# Side-chain substitutions in a nanobody against a lipoyl-binding domain

A proline, lying on a strand near two acidic loops, marked the site studied here. The target was the lipoyl-binding domain of the dihydrolipoyllysine-residue acetyltransferase component of pyruvate dehydrogenase from Cupriavidus necator, and the binder was a 116-residue nanobody (VHH).

Target sequence: TIEVKVPDIGDYDAVPVIEVHVKAGDTINAEDAVVTLESDKATMDVPSPQGGVVKEVKVKVGDNVAEGTLLLILE

Starting nanobody: QLQLVESGGGLVQAGGSLRLSCTASGSTYFMGWFRQGPGKEREFVAVILVGDGRTYYVDSVKGRFTISRDNAKNTLYLQMNSLKSEDTAVYYCAALEPGRRGDFYWGKGTRVTVSS

All structures and outcomes were computed, and no affinity was measured. Residues were numbered sequentially along each chain, not by an antibody scheme.

In the starting model, the nanobody covered target Pro16 and Ile18 with nonpolar side chains. Around them it met three target segments: Asp11 to Asp13, Glu38 to Thr43, and Val61 to Asn64. Each mutant was made from, and compared with, the best design so far, termed the parent.

## 1. Pro98→Asp

In silico, Pro98→Asp lowered affinity for the target. Binder Pro98, in the CDR3 loop, had rested against target Asp40, and the mutant could not be placed reliably. Aspartate may have been repelled by that carboxylate, or losing the proline ring may have loosened the loop.

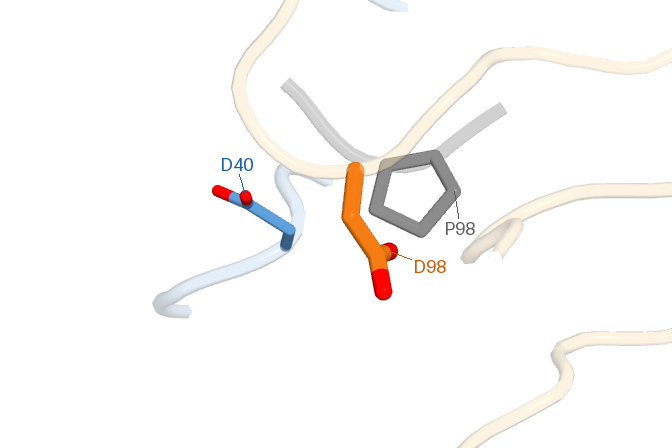
Pro98→Asp beside target Asp40, with the old side chain gray, the new one orange and target residues blue, as in all close-ups. Here and below, any dashes link polar atoms that lie close in one sampled model; the discussion ignores those that don't recur across predictions.

## 2. Tyr29→Ser

Modelled with the target, the Tyr29→Ser mutant appeared to be a weaker binder. In CDR1, the parent's tyrosine had lain against target Ser39 and Asp40, whereas the mutant gave no dependable complex. Serine retained a hydroxyl but was probably too short to reach this loop.

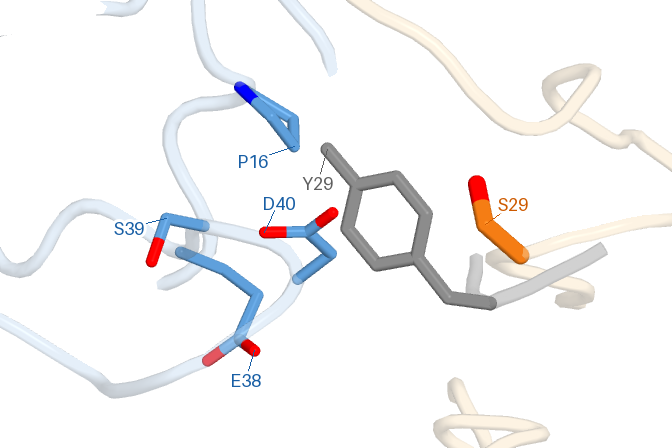
Tyr29→Ser with target Pro16, Glu38, Ser39 and Asp40.

## 3. Gly102→Val

Per the model, Gly102→Val probably did not alter affinity, and the parent was retained. Valine kept this CDR3 position's backbone hydrogen bond to target Asn64, added one to Ala14, and touched Tyr12, Val15, Pro16 and Ser39. Binder Arg100 and Arg101 also gained contact with target Ala14.

The nanobody shifted, however, separating its Tyr29 from target Ser39 and its Phe30 from target Pro16, and breaking the salt bridge from its Arg54 to target Glu38. Gains and losses apparently cancelled.

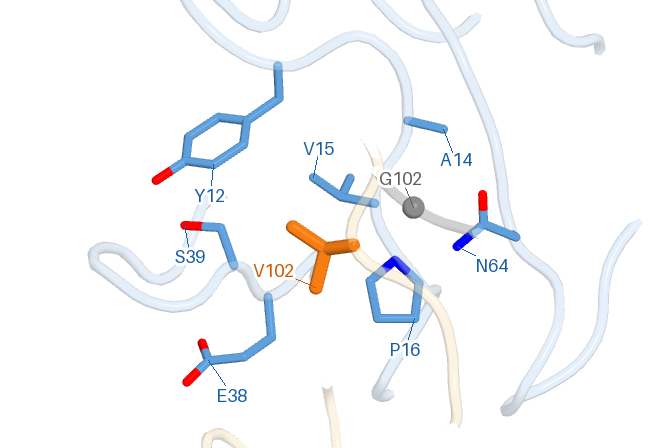
Gly102→Val among target Tyr12, Ala14, Val15, Pro16, Glu38, Ser39 and Asn64.

## 4. Phe104→Ser

As a variant of the parent, Phe104→Ser was predicted to bind more weakly. The phenyl ring, near the end of CDR3, had covered target Gly62 and Asn64, and with serine the binding mode became uncertain. Glycine leaves its backbone open to a flat ring, a contact that serine presumably could not replace.

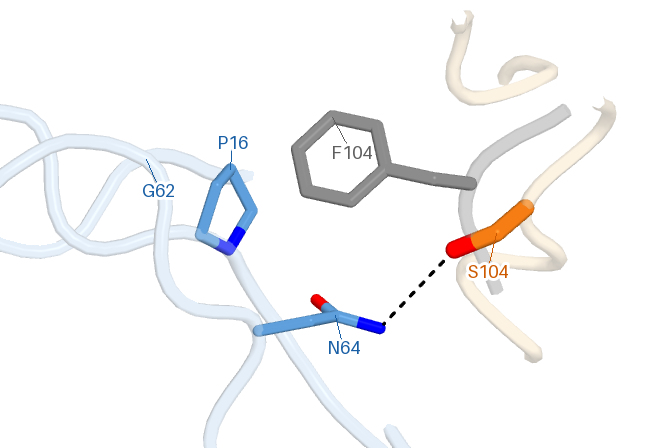
Phe104→Ser near target Pro16, Gly62 and Asn64.

## 5. Arg54→Leu

The computed binding outlook for Arg54→Leu was negative. Binder Arg54, in CDR2, had formed a salt bridge with target Glu38 and a hydrogen bond to Thr43. A leucine side chain can make neither, which may explain why the mutant found no well-defined position.

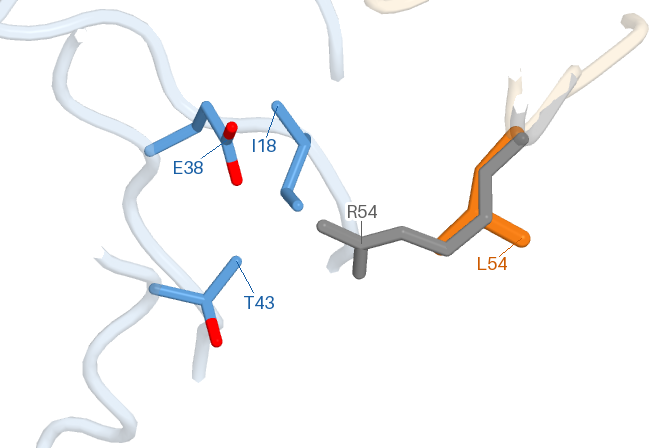
Arg54→Leu with target Ile18, Glu38 and Thr43.

## 6. Asp103→Tyr

Asp103→Tyr was expected to reduce affinity. Binder Asp103, in CDR3, had only grazed target Asn64, yet the mutant yielded no trustworthy arrangement. That marginal contact did not explain the result.

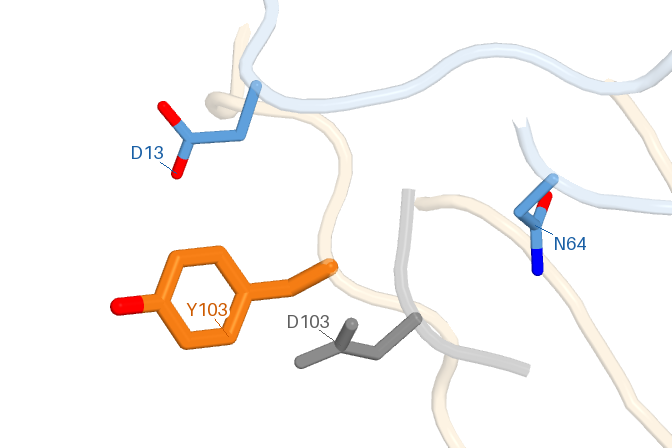
Asp103→Tyr near target Asp13 and Asn64.

## 7. Tyr56→Met

The modelled Tyr56→Met mutant seemed no different as a binder and was not carried forward. At this position just beyond CDR2, both side chains leaned on target Ile18. A flexible nonpolar chain apparently covered the isoleucine about as well as a ring did.

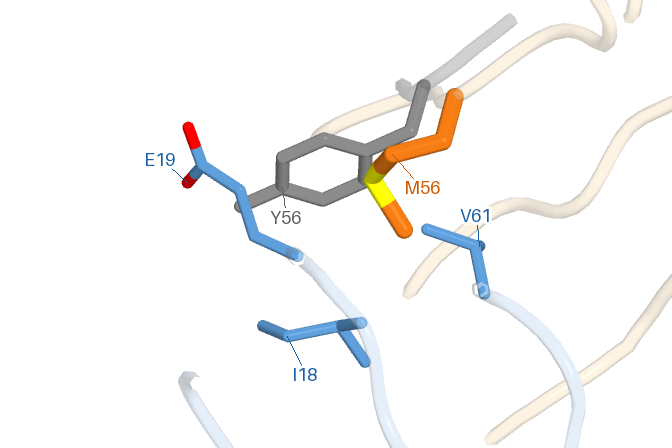
Tyr56→Met with target Ile18, Glu19 and Val61.

## 8. Leu96→Phe

According to the model, Leu96→Phe probably lowered affinity. Binder Leu96, at the base of CDR3, had sat against target Pro16, and the mutant's placement was unresolved. Since both residues are hydrophobic, the likelier difficulty was fitting a larger, rigid ring beside the proline.

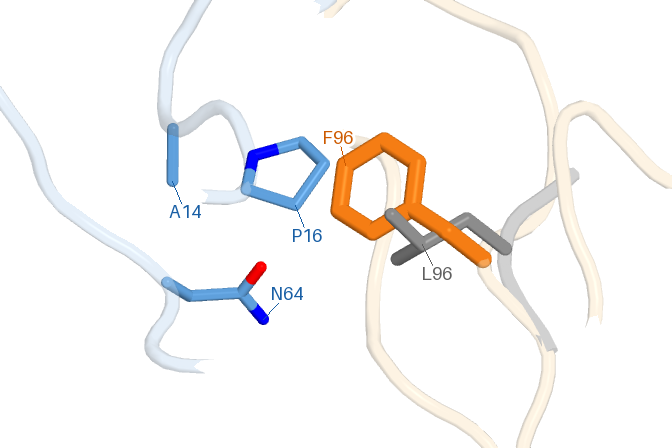
Leu96→Phe laid onto the parent's pose, with target Ala14, Pro16 and Asn64.

## 9. Phe104→Arg

Relative to the parent, Phe104→Arg was a weaker binder in the prediction. No convincing complex emerged once the ring over target Gly62 and Asn64 was replaced. Arginine had ample length, so its charge and flexibility may have been poorly suited to this surface.

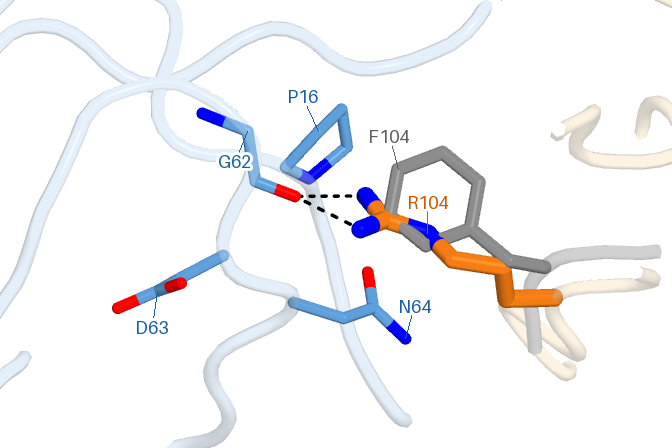
Phe104→Arg with target Pro16, Gly62, Asp63 and Asn64.

## 10. Gly102→Asn

For Gly102→Asn, the predicted effect on binding was unfavorable. The parent's glycine had hydrogen-bonded through its backbone to target Asn64, but the mutant was too uncertainly placed to assign contacts. Because valine had been tolerated, asparagine perhaps added bulk without comparable nonpolar contacts in return.

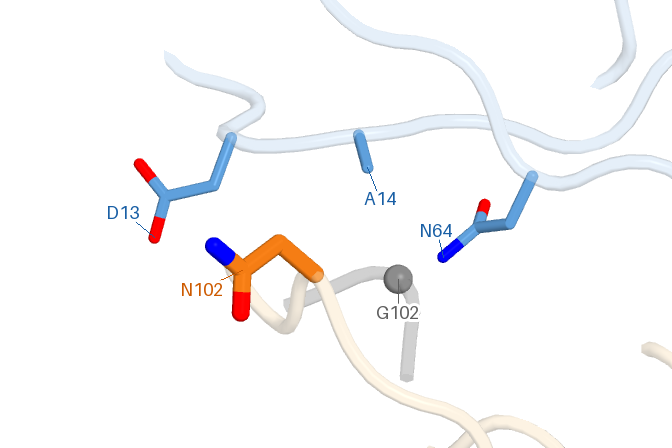
Gly102→Asn near target Asp13, Ala14 and Asn64.

## 11. Phe104→Tyr

In silico, Phe104→Tyr raised affinity, and this mutant became the parent. Tyrosine preserved the ring's contacts with target Gly62 and Asn64 and added a hydrogen bond to the Gly62 backbone. The hydroxyl was the only chemical difference, making that bond the likely source of the gain.

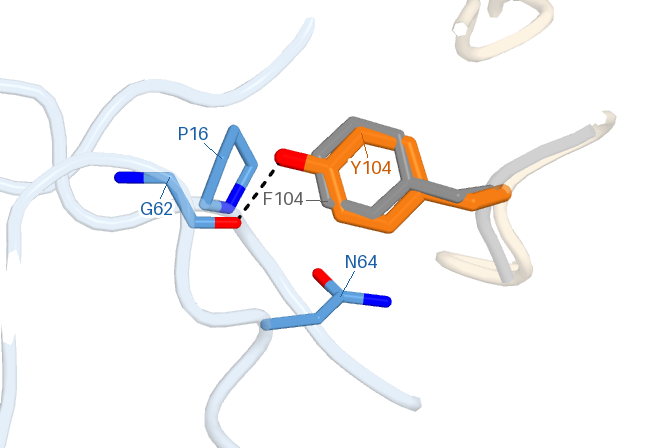
Phe104→Tyr with target Pro16, Gly62 and Asn64.

## 12. Tyr104→Gln

When modelled, the Tyr104→Gln mutant appeared to be a far weaker binder. The parent's tyrosine had both covered target Gly62 and Asn64 and bonded to the Gly62 backbone, while glutamine left the complex ill-defined. An amide can also form hydrogen bonds, which suggested that this ability was insufficient without the ring.

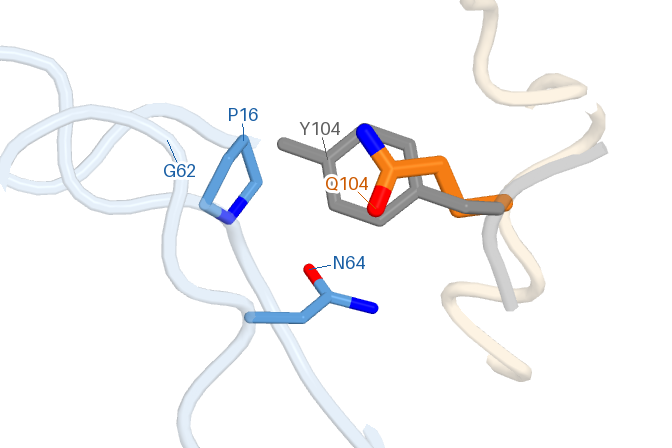
Tyr104→Gln beside target Pro16, Gly62 and Asn64.

## 13. Leu96→Ile

Per the model, Leu96→Ile probably boosted affinity, and it joined Tyr104 in the parent. Both isomers touched target Pro16, so the contacts alone did not account for the gain. Isoleucine branches nearer the backbone and may have fitted the proline more closely or steadied the base of CDR3, without the bulk of phenylalanine.

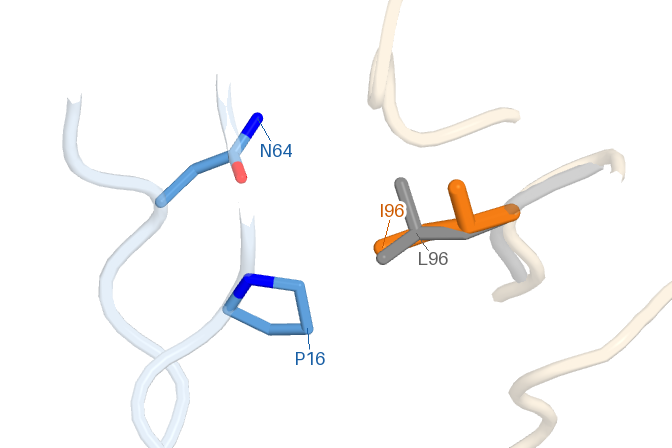
Leu96→Ile with target Pro16 and Asn64.

## 14. Leu49→Ile

Compared with the updated parent, Leu49→Ile was predicted to be a stronger binder and was carried forward. This CDR2 residue lay against target Glu38 both before and after the substitution. With no new partner to explain the result, a better fit along the nonpolar stem of the glutamate remained only a possibility.

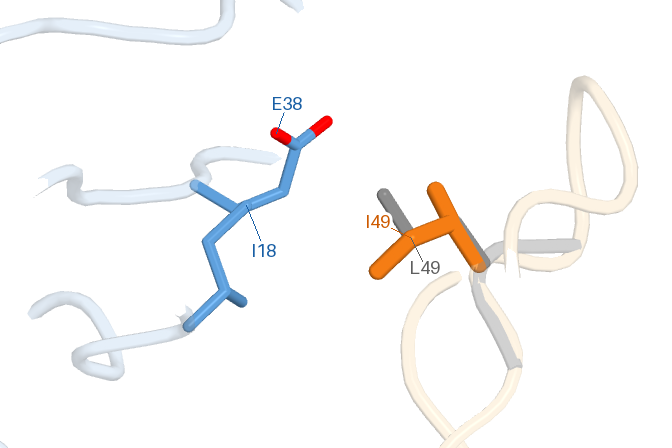
Leu49→Ile with target Ile18 and Glu38.

## 15. Tyr104→Glu

The computed binding outlook for Tyr104→Glu was strongly negative. Glutamate still reached target Asn64 but lost both the packing and the hydrogen bond at Gly62, and binder Arg100 no longer packed against target Asp13. Beyond the missing ring, a carboxylate was probably a poor match for backbone carbonyls on an acidic surface.

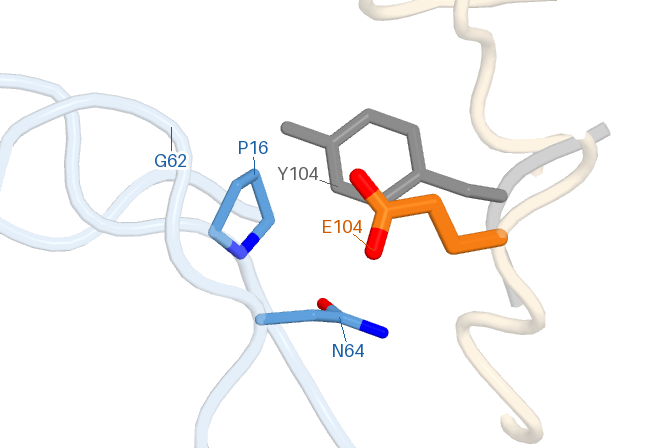
Tyr104→Glu near target Pro16, Gly62 and Asn64.

## 16. Tyr29→His

Tyr29→His was expected to lower affinity sharply. In the current parent, Tyr29 lay along target Glu38, Ser39 and Asp40 and also hydrogen-bonded to the Glu38 backbone. Histidine touched the same residues but lost the bond, probably because its shorter side chain could not span the distance.

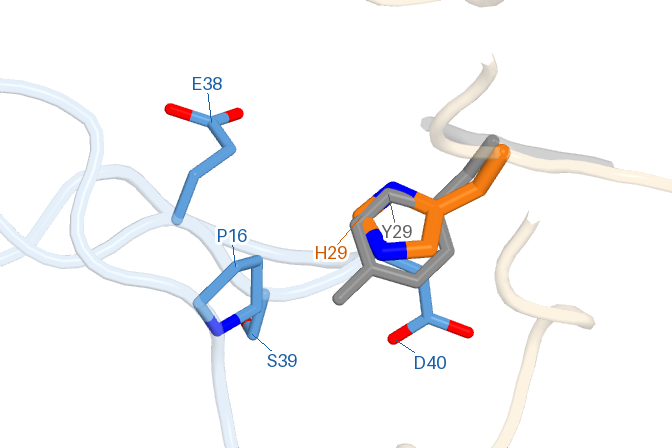
Tyr29→His with target Pro16, Glu38, Ser39 and Asp40.

## 17. Arg100→Tyr

In the modelled complex, the Arg100→Tyr mutant seemed to bind about as well as the parent, which was kept. This CDR3 residue lost its salt bridge and packing with target Asp13, but retained the backbone hydrogen bond to it and the contacts with Asp11 and Tyr12. The positive charge therefore appeared dispensable, at least with a large side chain in its place.

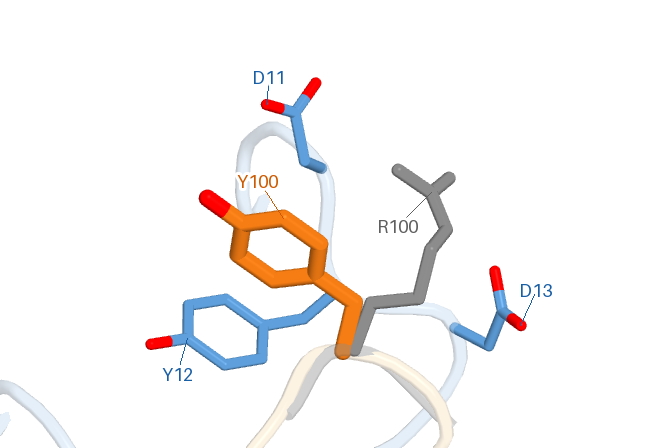
Arg100→Tyr beside target Asp11, Tyr12 and Asp13.

## 18. Tyr29→Leu

By the model's estimate, Tyr29→Leu probably caused a large drop in affinity. The substitution removed the ring along target Glu38 to Asp40 and the hydroxyl available to the Glu38 backbone, and no credible binding geometry remained. Together with serine and histidine, leucine suggested that the position needed both reach and a polar tip.

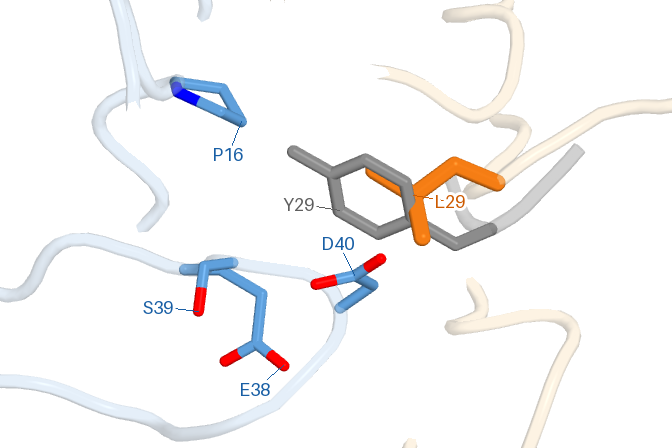
Tyr29→Leu near target Pro16, Glu38, Ser39 and Asp40.

## 19. Gly102→Tyr

Against the parent, Gly102→Tyr was predicted to be a much weaker binder. Tyrosine kept the backbone hydrogen bond to target Asn64 and gained contacts with Tyr12 and Ala14, while binder Arg100 lost its packing against target Asp13. These changes did not readily explain so large a decline, although the ring may have strained CDR3.

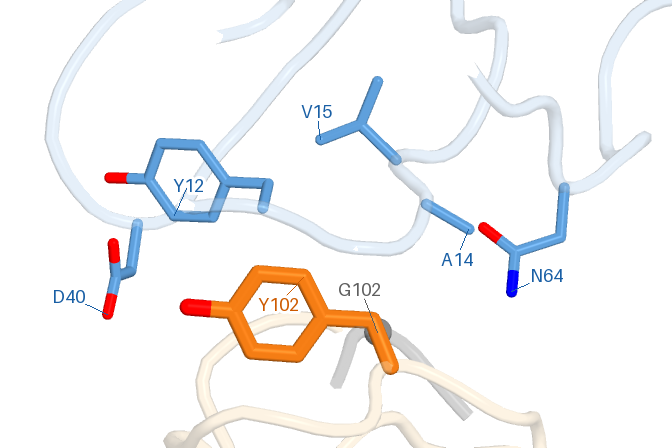
Gly102→Tyr among target Tyr12, Ala14, Val15, Asp40 and Asn64.

## The resulting design and the target's preferences

The best design carried Leu49→Ile + Leu96→Ile + Phe104→Tyr. It ranked far above the starting nanobody in predicted binding, and its interface was modelled with confidence.

Final nanobody: QLQLVESGGGLVQAGGSLRLSCTASGSTYFMGWFRQGPGKEREFVAVIIVGDGRTYYVDSVKGRFTISRDNAKNTLYLQMNSLKSEDTAVYYCAAIEPGRRGDYYWGKGTRVTVSS

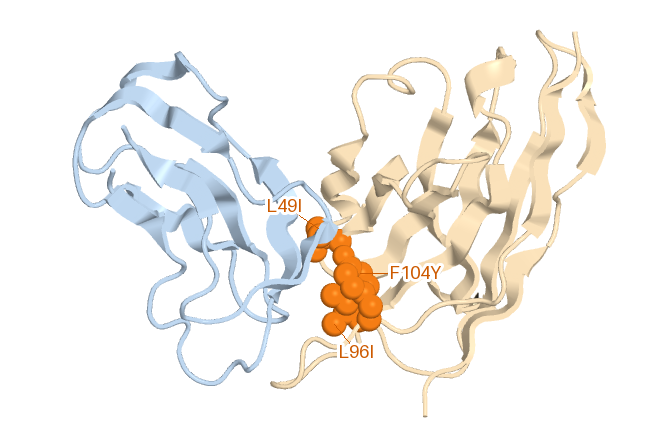
The whole final complex, with the target pale blue, the binder pale orange, and the side chains of binder Ile49, Ile96 and Tyr104 as orange spheres.

The predictions favored tyrosine at binder positions 29 and 104, where each ring lay on the target and bonded to its backbone, at Glu38 and Gly62 respectively. Isoleucine was preferred to leucine at binder position 96, against target Pro16, and at position 49, against target Glu38. Binder Arg54, paired with target Glu38 and Thr43, and binder Pro98, against target Asp40, each outperformed the one replacement tried, as did binder Asp103 for unclear reasons. Binder Phe30, Phe34 and Phe44 also lined the interface but were not varied.

There was more latitude at binder position 56, which accepted methionine, and at position 100, which accepted tyrosine. At binder position 102, nothing tried improved on glycine: valine matched it, while asparagine and tyrosine fell short. The predictions also argued against nonaromatic residues at 104, shorter side chains at 29, phenylalanine at 96 and an acid facing target Asp40. Overall, they favored conservative substitutions that preserved existing packing while adjusting its shape or adding a hydrogen bond to the target's backbone.